User: I have a 65-residue minibinder against a NusB/RsmB/TIM44 domain-containing protein from Metamycoplasma. How does it sit?

Target: MCSMKNEDKKMVFLQKIFDKRVKIINFIYKYELLGEKLNANELFEEEELLKNEIVILSQIEGKYELFKKLIVSITKDEWEWERLQPLVRAILIYGIYEMFITEHKVVINEMINIAKIYIPGSEYKLINKVLDIVSKLDIWPKK

Starting design: MTEKEKKEEKAKEYDKRWDDIVYRLLDAKDPEERKAIKKEHDDLLKDAKKEPGVYGPFMELLLQQ

Structure prediction before any mutation:
Amino acid sequence: MCSMKNEDKKMVFLQKIFDKRVKIINFIYKYELLGEKLNANELFEEEELLKNEIVILSQIEGKYELFKKLIVSITKDEWEWERLQPLVRAILIYGIYEMFITEHKVVINEMINIAKIYIPGSEYKLINKVLDIVSKLDIWPKK
Amino acid sequence: MTEKEKKEEKAKEYDKRWDDIVYRLLDAKDPEERKAIKKEHDDLLKDAKKEPGVYGPFMELLLQQ
């Protein structure tokens, strides 16, 4: 009788978390690419979404303009929002959302890993810079 | 107004206060203005801690950090 080793179970778990992040980012990316406002109810009607995914997308929808303002306040001197690639915008929006749930350094590392896989070139450097600055803003509770 | 509706309205109020504080902090350049806004942020978190279960999901996550 063969059972999974602890290391194998850990790798499957990490892959599932990665896949969940990419799925949410891809839905945000859809709306960025189309130039439309994120609409969680529309996605629920059109896609196979888990209940927690609908909740996450609804929460991101409700905070989208605030998250955009955070990003724009950092990039405005170098980049217009419209000049950022749609997938870069989606990763940044989701990354800021996940900072409410997950340790900031972990979020930054995971967003960079996703960016390196799906975005050619060095756009992960922009993502790292923006998320690092957001993580250090005086909007997070002190530990 | 039902008890549930009162909690939801209060949760929206906490979210709006937090959003407003963030917007103002991003735009504020004067150190004394920034200090006052940070105090408003601290007061918001103190107020929210006094009312567990009333605030929304974002405020709940902030207070757990």
């Amino acid at each position: 009788m063969c059972s999974m080793k602890n290391e194998d179970k850990k790798m499957v778990f990490l892959q599932k978390i990665f896949d969940k992040r990419v799925k949410i980012i891809n839905f945000i990316y859809k709306y960025e690419l189309l130039g439309e406002k994120l609409n969680a109810n529309e996605l629920f009607e059109e896609e196979e979404l888990l209940k927690n995914e609908i909740v996450i997308l609804s929460q991101i929808e409700g905070k989208y303009e605030l998250f955009k303002k955070l990003i724009v306040s950092i990039t405005k001197d170098e980049w217009e929002w419209e000049r950022l690639q749609p997938l870069v915008r989606a990763i940044l929006i989701y990354g800021i959302y996940e900072m409410f749930i997950t340790e900031h350094k972990v979020v930054i590392n995971e967003m960079i890993n996703i960016a390196k896989i799906y975005i050619p070139g060095s756009e992960y450097k922009l993502i790292n810079k923006v998320l690092d600055i957001v993580s250090k803003l005086d909007i997070w509770p002190k530990k | 107004m039902t008890e549930k509706e009162k909690k939801e309205e209060k949760a929206k109020e906490y979210d709006k206060r937090w959003d407003d504080i963030v917007y103002r902090l991003l735009d504020a350049k004067d150190p004394e203005e920034r200090k006052a806004i940070k105090k408003e942020h601290d007061d918001l978190l103190k107020d929210a801690k006094k009312e567990p279960g009333v605030y929304g999901p974002f405020m709940e996550l902030l207070l757990q950090q």

Reply: The binder's first helix lays Trp18, Val22, Tyr23 and Leu26 along a patch formed by target Leu66, Lys69, Leu70 and Ile139. Its second helix meets the target loop around Asp138, and its third sets Phe58, Leu61 and Leu62 around target Phe100. All structures and binding effects here are computed, not measured, and may be mistaken.

User: Each mutant alters the parent, the best binder so far. Take p.Asp19Ser, p.Leu26Phe, p.Pro57Thr and p.Gln65Ala. Asp19 pairs with target Lys63, Leu26 contacts target Lys69, Leu70 and Ser73, Pro57 grazes target Gln59, and Gln65 hydrogen-bonds to the backbone of target Met99 and Phe100. Enhancing, neutral or detrimental?

Reply: Strongly detrimental in the prediction, with no reliable pose. Serine cannot form the salt bridge, nor alanine the side-chain hydrogen bonds, so both may contribute.

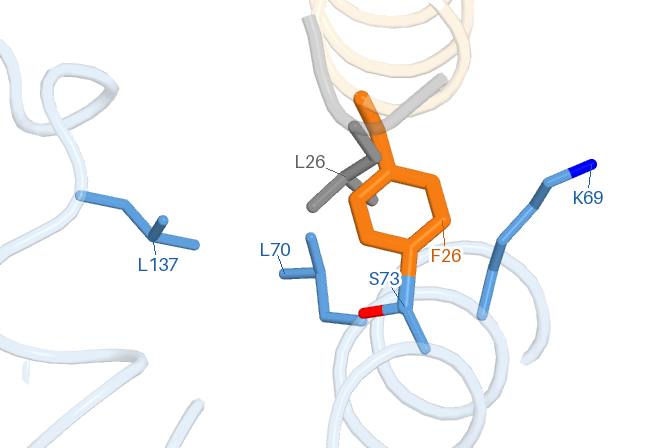
p.Leu26Phe beside target Lys69, Leu70 and Ser73, with the old side chain gray, the new one orange and target residues blue. Throughout, dashed lines are the polar contacts of just the one model drawn; some don't hold up in repeat predictions, and the text doesn't count them.

User: I only have budget for improvements. Does p.Leu25Met with p.Asp27Asn and p.Pro57Ala qualify? Leu25 rests against target Asp138, while Asp27 and Pro57 skim target Lys69 and Gln59.

Reply: It doesn't; predicted binding goes far down and the placement becomes uncertain. These modest contacts don't explain such a loss.

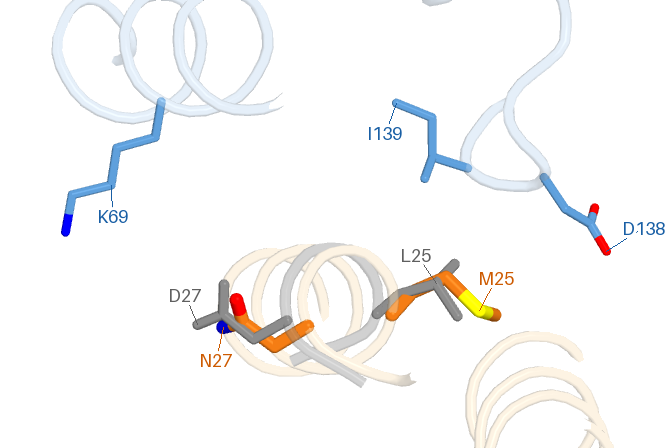
p.Leu25Met and p.Asp27Asn near target Lys69, Asp138 and Ile139.

User: Tyr23 touches target Leu66 and Lys69, Phe58 sits among target Gln59, Lys63, Phe67, Tyr97 and Phe100, and Leu61 meets target Phe100 and Ile101. Is a mutant with p.Tyr23Trp, p.Phe58Trp and p.Leu61Val predicted to bind more tightly?

Reply: No, about as tightly in the model, so the parent stays. Both tryptophans keep most of the old contacts, while Val61 hardly reaches the target. Larger aromatics apparently fit here.

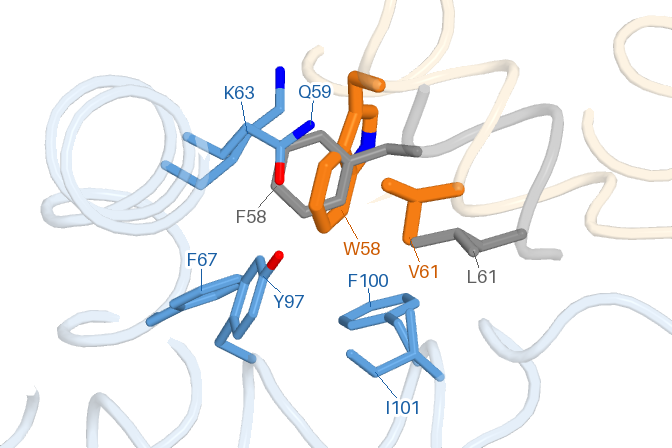
p.Phe58Trp and p.Leu61Val with target Phe67, Tyr97, Phe100 and Ile101.

User: If we make p.Asp19Tyr, p.Leu26Arg, p.Leu45Glu and p.Leu61Val, do we lose predicted affinity? They affect contacts with target Lys63, Leu70, Pro141 (a faint one) and Phe100, respectively.

Reply: Yes, predicted affinity falls steeply, leaving no trustworthy pose. Arginine would put positive charge beside target Lys69 and greasy Leu70, one plausible cause among several.

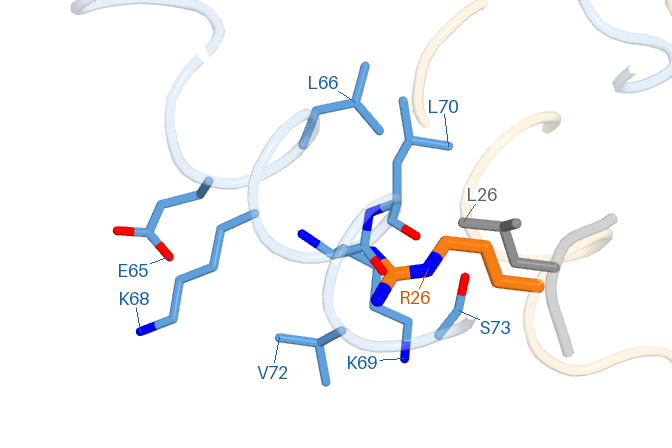
p.Leu26Arg on the parent's pose, near target Leu66, Lys69 and Leu70.

User: Tell me if p.Asp15Gln, p.Leu25Val, p.Pro57Leu and p.Gln65Ser compromise modelled binding. Asp15 and Pro57 brush target Lys63 and Gln59, Leu25 meets target Asp138, and Gln65 bonds to the target backbone.

Reply: Yes, predicted binding is badly compromised, and the arrangement is unresolved. Serine may be too short to replace glutamine's hydrogen bonds.

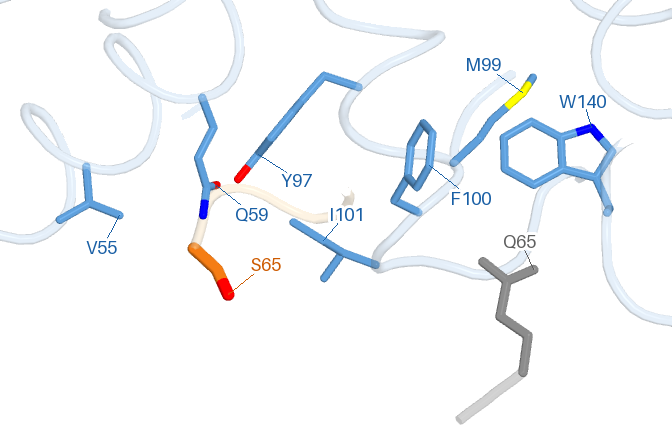
p.Gln65Ser on the parent's pose, near target Met99, Phe100 and Ile101.

User: How would you classify p.Leu25Arg, p.Leu26His, p.Lys38Thr and p.Phe58Tyr? Leu25 touches target Asp138 and Lys38 salt-bridges it, while Leu26 and Phe58 meet target Leu70 and Phe67.

Reply: Highly detrimental by prediction, without a dependable pose. Losing a salt bridge while making hydrophobic contacts more polar could account for it.

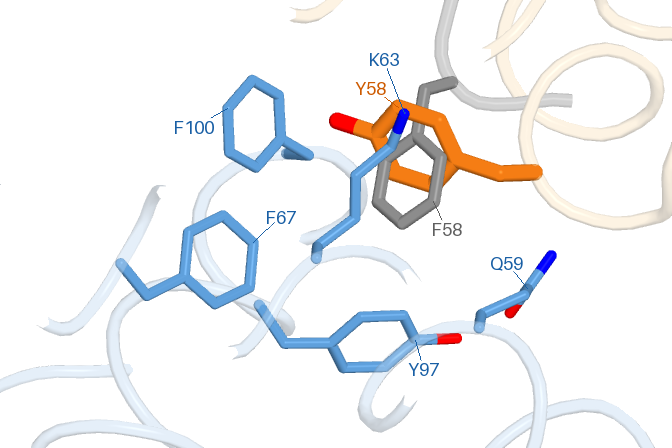
p.Phe58Tyr among target Lys63, Phe67, Tyr97 and Phe100.

User: Do p.Val54Thr, p.Tyr55Pro, p.Met59Tyr and p.Gln64Leu earn a place in my budget? None of these positions touches the target consistently.

Reply: They don't; predicted binding goes down. The new residues also stay clear, but binder Arg34 loses its salt bridge to target Asp138, and His41 its hydrogen bond to target Ile139. The effect seems indirect, perhaps through altered binder shape.

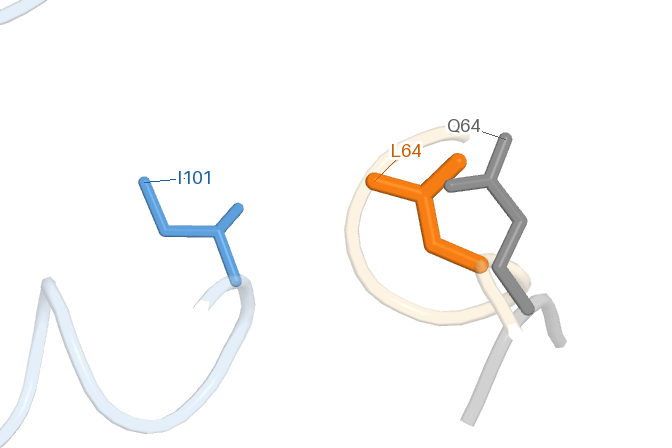
p.Gln64Leu with target Ile101.

User: Is a mutant with p.Asp19Tyr, p.Leu26Gln, p.Phe58Ser and p.Leu61Ile expected to hold on more tightly? The original residues meet target Lys63, Leu70, Phe67 and Ile101, respectively.

Reply: No, far less tightly by prediction, and no pose is convincing. Serine probably leaves empty the space that the Phe58 ring fills.

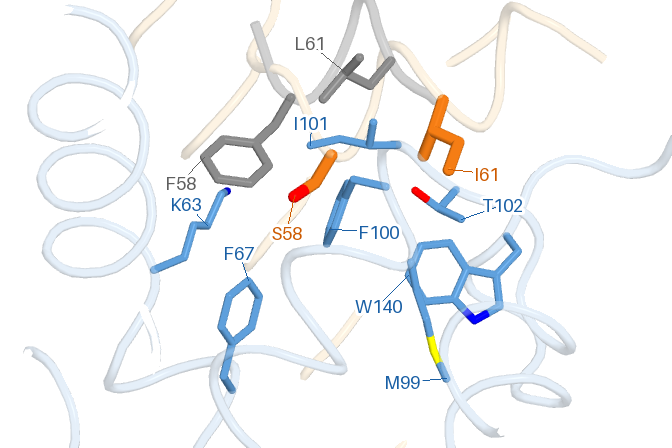
p.Phe58Ser and p.Leu61Ile on the parent's pose, near target Phe67, Phe100 and Ile101.

User: Do we lose predicted affinity with p.Asp19Tyr, p.Leu25Arg, p.Leu26Gln and p.Pro57Gln? Their present partners include target Lys63, Asp138, Leu70 and, faintly, Gln59.

Reply: Yes, computed affinity drops sharply, with no settled placement. Arginine might pair with target Asp138, but the first helix gives up a salt bridge and both leucines, which likely matters more.

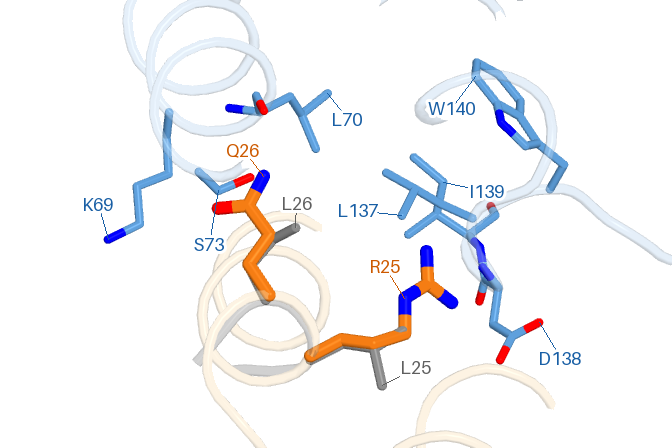
p.Leu25Arg and p.Leu26Gln on the parent's pose, near target Leu70, Leu137 and Asp138.

User: His41 hydrogen-bonds to the backbone of target Ile139, Phe58 lies against target Phe67, and Leu62 touches target Phe100, Trp140 and Pro141. Do p.His41Tyr, p.Phe58Tyr and p.Leu62Pro compromise predicted binding?

Reply: Yes, severely in the model, which cannot place this mutant reliably. Proline may distort the third helix, though its effect isn't isolated.

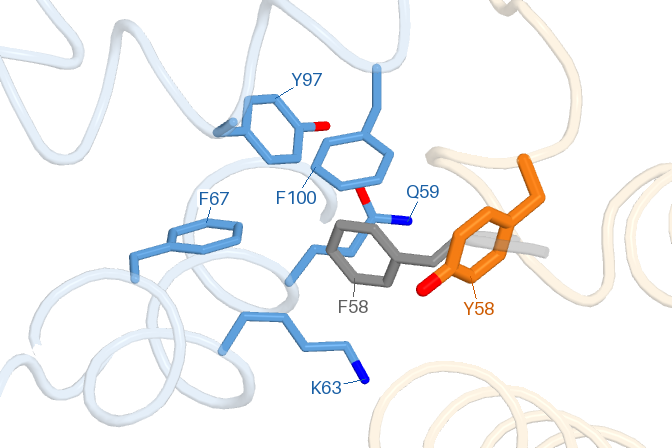
p.Phe58Tyr beside target Gln59, Phe67 and Tyr97.

User: Classify p.Lys16Arg, p.Lys50Ala and p.Leu61Asn. Neither lysine has a lasting target contact, and Leu61 meets target Phe100 and Ile101.

Reply: Strongly enhancing in the prediction, so this becomes the parent. Arg16 and Ala50 stay off the target, and Asn61 still touches target Phe100. Binder Asp19 and Tyr23 gain contacts with target Leu66, while Arg34 loses its salt bridge. These changes don't clearly explain the gain, and no single mutation can be credited.

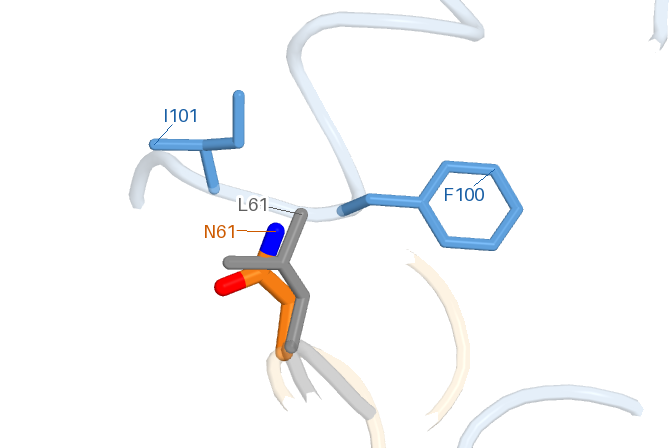
p.Leu61Asn beside target Phe100 and Ile101.

User: On that parent, do p.Asp15Asn, p.Leu26Trp, p.Phe58Met and p.Gln65Glu qualify for my budget? Asp15 skims target Lys63, Leu26 and Phe58 meet target Leu70 and Phe67, and Gln65 bonds to the target backbone.

Reply: They don't; expected binding plunges, with no credible pose. Glutamate cannot donate hydrogen bonds as glutamine does, and position 58 loses its ring; either could hurt.

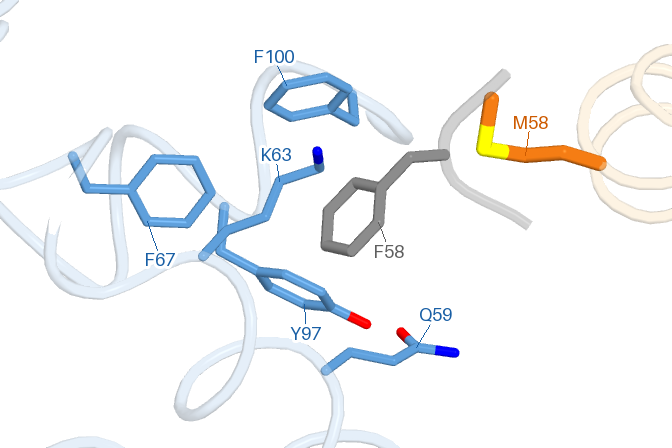
p.Phe58Met on the parent's pose, among target Phe67, Tyr97 and Phe100.

User: Trp18 touches target Leu66, Phe100 and Ile139, while Leu26, Lys38 and Leu62 meet target Leu70, Asp138 and Pro141. Is modelled binding tighter with p.Trp18His, p.Leu26Ser, p.Lys38Leu and p.Leu62Val?

Reply: No, it is predicted to be much looser, and the pose is unclear. Shrinking these hydrophobic side chains and removing a salt bridge probably strips away too much.

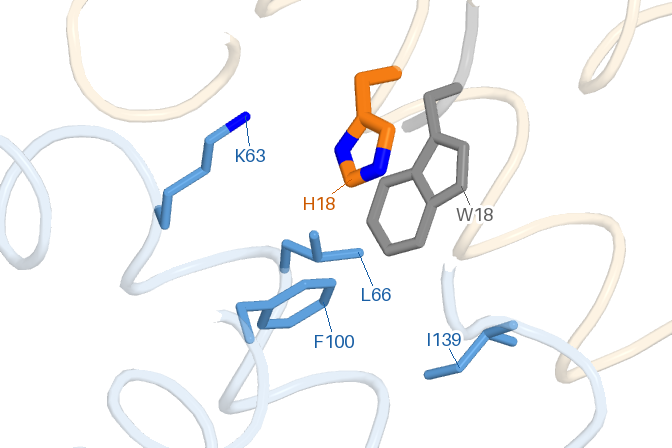
p.Trp18His near target Leu66, Phe100 and Ile139.

User: Are p.Asp27Asn, p.Leu45Ala, p.Phe58Trp and p.Leu62Glu expected to cost affinity? Asp27 now salt-bridges target Lys69, Leu45 touches target Pro141, and Phe58 and Leu62 flank target Phe100.

Reply: Yes, modelled affinity falls heavily, without a reliable pose. Trp58 appears in an earlier neutral mutant, so charged Glu62 against a hydrophobic surface is a likelier suspect.

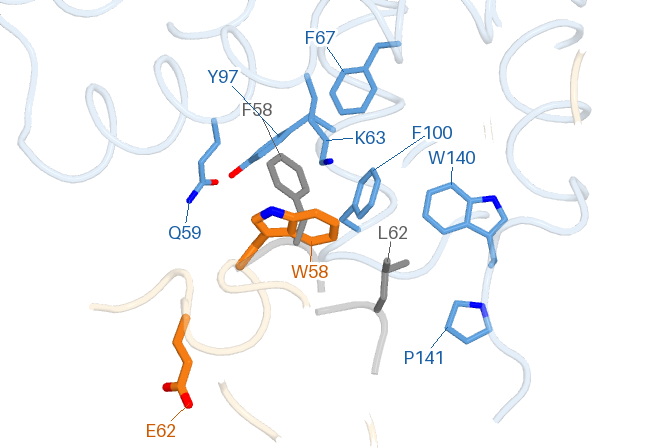
p.Phe58Trp and p.Leu62Glu on the parent's pose, near target Phe100, Trp140 and Pro141.

User: Tell me if p.Asp15Trp, p.Leu26Ile and p.His41Tyr compromise computed binding. Asp15 grazes target Lys63, Leu26 touches target Lys69 and Leu70, and His41 bonds to target Ile139.

Reply: Yes, predicted binding is greatly compromised. Trp15 finds no partner, Ile26 keeps leucine's, and Tyr41 adds target Trp140. However, the binder shifts, and its Trp18 leaves target Ile139. The larger tyrosine may gain local contacts at the expense of overall fit.

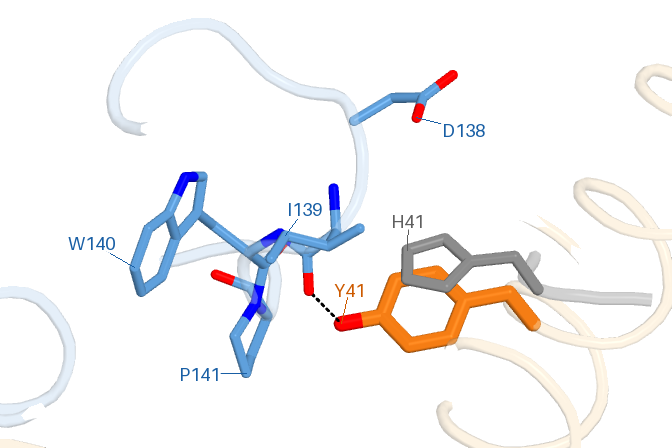
p.His41Tyr beside target Ile139, Trp140 and Pro141.

User: Which class fits p.Lys38Ala, p.Pro52Ser, p.Pro57Gln and p.Gln65Leu? Lys38 pairs with target Asp138, Pro52 has no partner, Pro57 touches target Gln59, and Gln65 bonds to the target backbone.

Reply: Very detrimental, as computed, with no clear placement. Alanine and leucine remove polar links on different parts of the binder, a likely cause.

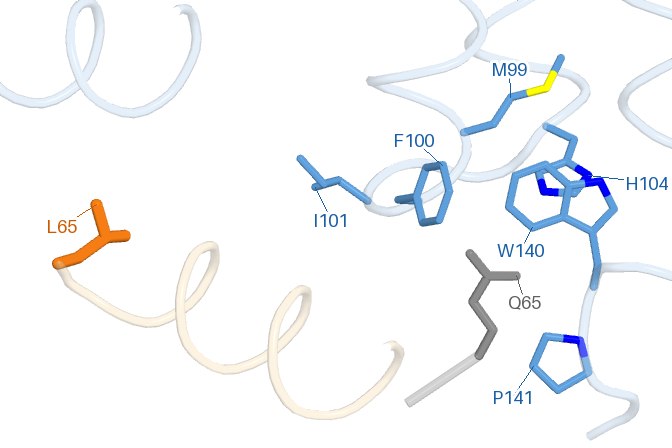
p.Gln65Leu on the parent's pose, near target Met99, Phe100 and Pro141.

User: Are p.Asp43Glu, p.Met59Phe and p.Leu62Pro worth my budget? Of these positions, only Leu62 steadily touches the target, at Phe100, Trp140 and Pro141.

Reply: They aren't; predicted binding goes down. The pose moves, bringing Pro62 to target Val55, Ile56 and Ile101. Phe59 skims target Phe100, Glu43 stays clear, and binder Phe58 leaves target Phe67. Proline probably disrupts how the third helix seats.

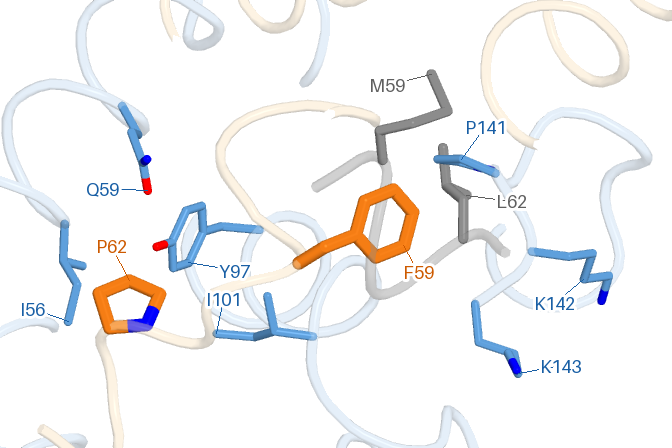
p.Leu62Pro and p.Met59Phe near target Ile56, Ile101 and Pro141, with the parent overlaid on the mutant's pose.

User: Is a mutant with p.Leu25Met, p.Asp27Phe, p.Arg34Lys and p.Pro52Ser predicted to bind more tightly than the parent? Leu25 meets target Asp138, Asp27 pairs with target Lys69, and the others lack steady partners.

Reply: Yes, more tightly in the prediction, making this the parent. Met25 spans target Leu137, Asp138 and Ile139, and Phe27 touches target Ser73. Lys34 and Ser52 stay clear, while binder Asp15 gains a salt bridge to target Lys63. Broader packing may outweigh the lost Asp27 pairing, though Met25 also occurs in a much poorer mutant.

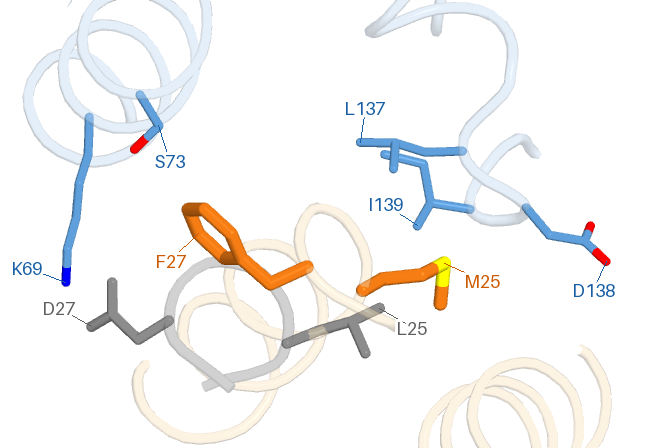
p.Leu25Met and p.Asp27Phe near target Ser73, Leu137, Asp138 and Ile139.

User: If we make p.His41Asn, p.Pro57Tyr and p.Asn61Trp, do we lose modelled affinity? His41 touches target Ile139, Pro57 meets target Ser58 and Gln59, and Asn61 brushes target Gln59 and Ile101.

Reply: Yes, predicted affinity falls a long way. Asn41 hydrogen-bonds to target Ile139, and Tyr57 only skims target Gln59. Trp61 reaches target Tyr97, while binder Phe58 loses both that residue and target Phe67, suggesting that the bulky newcomer crowds it out.

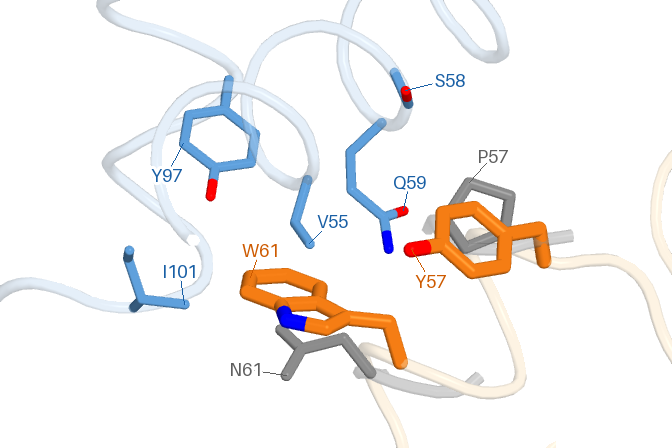
p.Asn61Trp and p.Pro57Tyr near target Gln59, Tyr97 and Ile101.

User: Which design comes out best, and what does this target want?

Reply: The best carries p.Lys16Arg, p.Leu25Met, p.Asp27Phe, p.Arg34Lys, p.Lys50Ala, p.Pro52Ser and p.Leu61Asn. It is predicted to bind far better than the start, with a confidently modelled interface.

Final design: MTEKEKKEEKAKEYDRRWDDIVYRMLFAKDPEEKKAIKKEHDDLLKDAKAESGVYGPFMENLLQQ

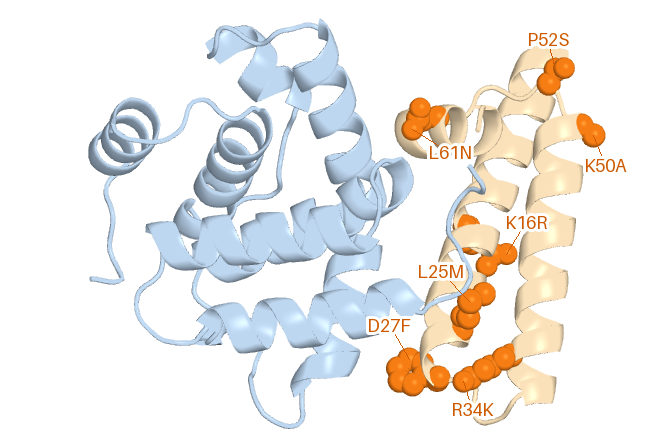
The whole final complex, with the target pale blue, the binder pale orange and side chains that differ from the start as orange spheres.

The predictions favor a hydrophobic first-helix face, with Trp18, Val22, Met25 and Leu26 covering target Leu66, Leu70, Leu137 and Ile139. On the third helix they favor an aromatic at 58 against target Phe67, Tyr97 and Phe100, leucine at 62 beside target Pro141, and a modest side chain at 61. Around these, they favor acidic binder residues 15 and 19 facing target Lys63, Lys38 facing target Asp138, and His41 against target Ile139.

They disfavor proline or charge at binder position 62 and great bulk at 61, and every mutant replacing Leu26, Pro57 or Gln65 fares much worse. Because the mutations all come in groups, these preferences remain inferences.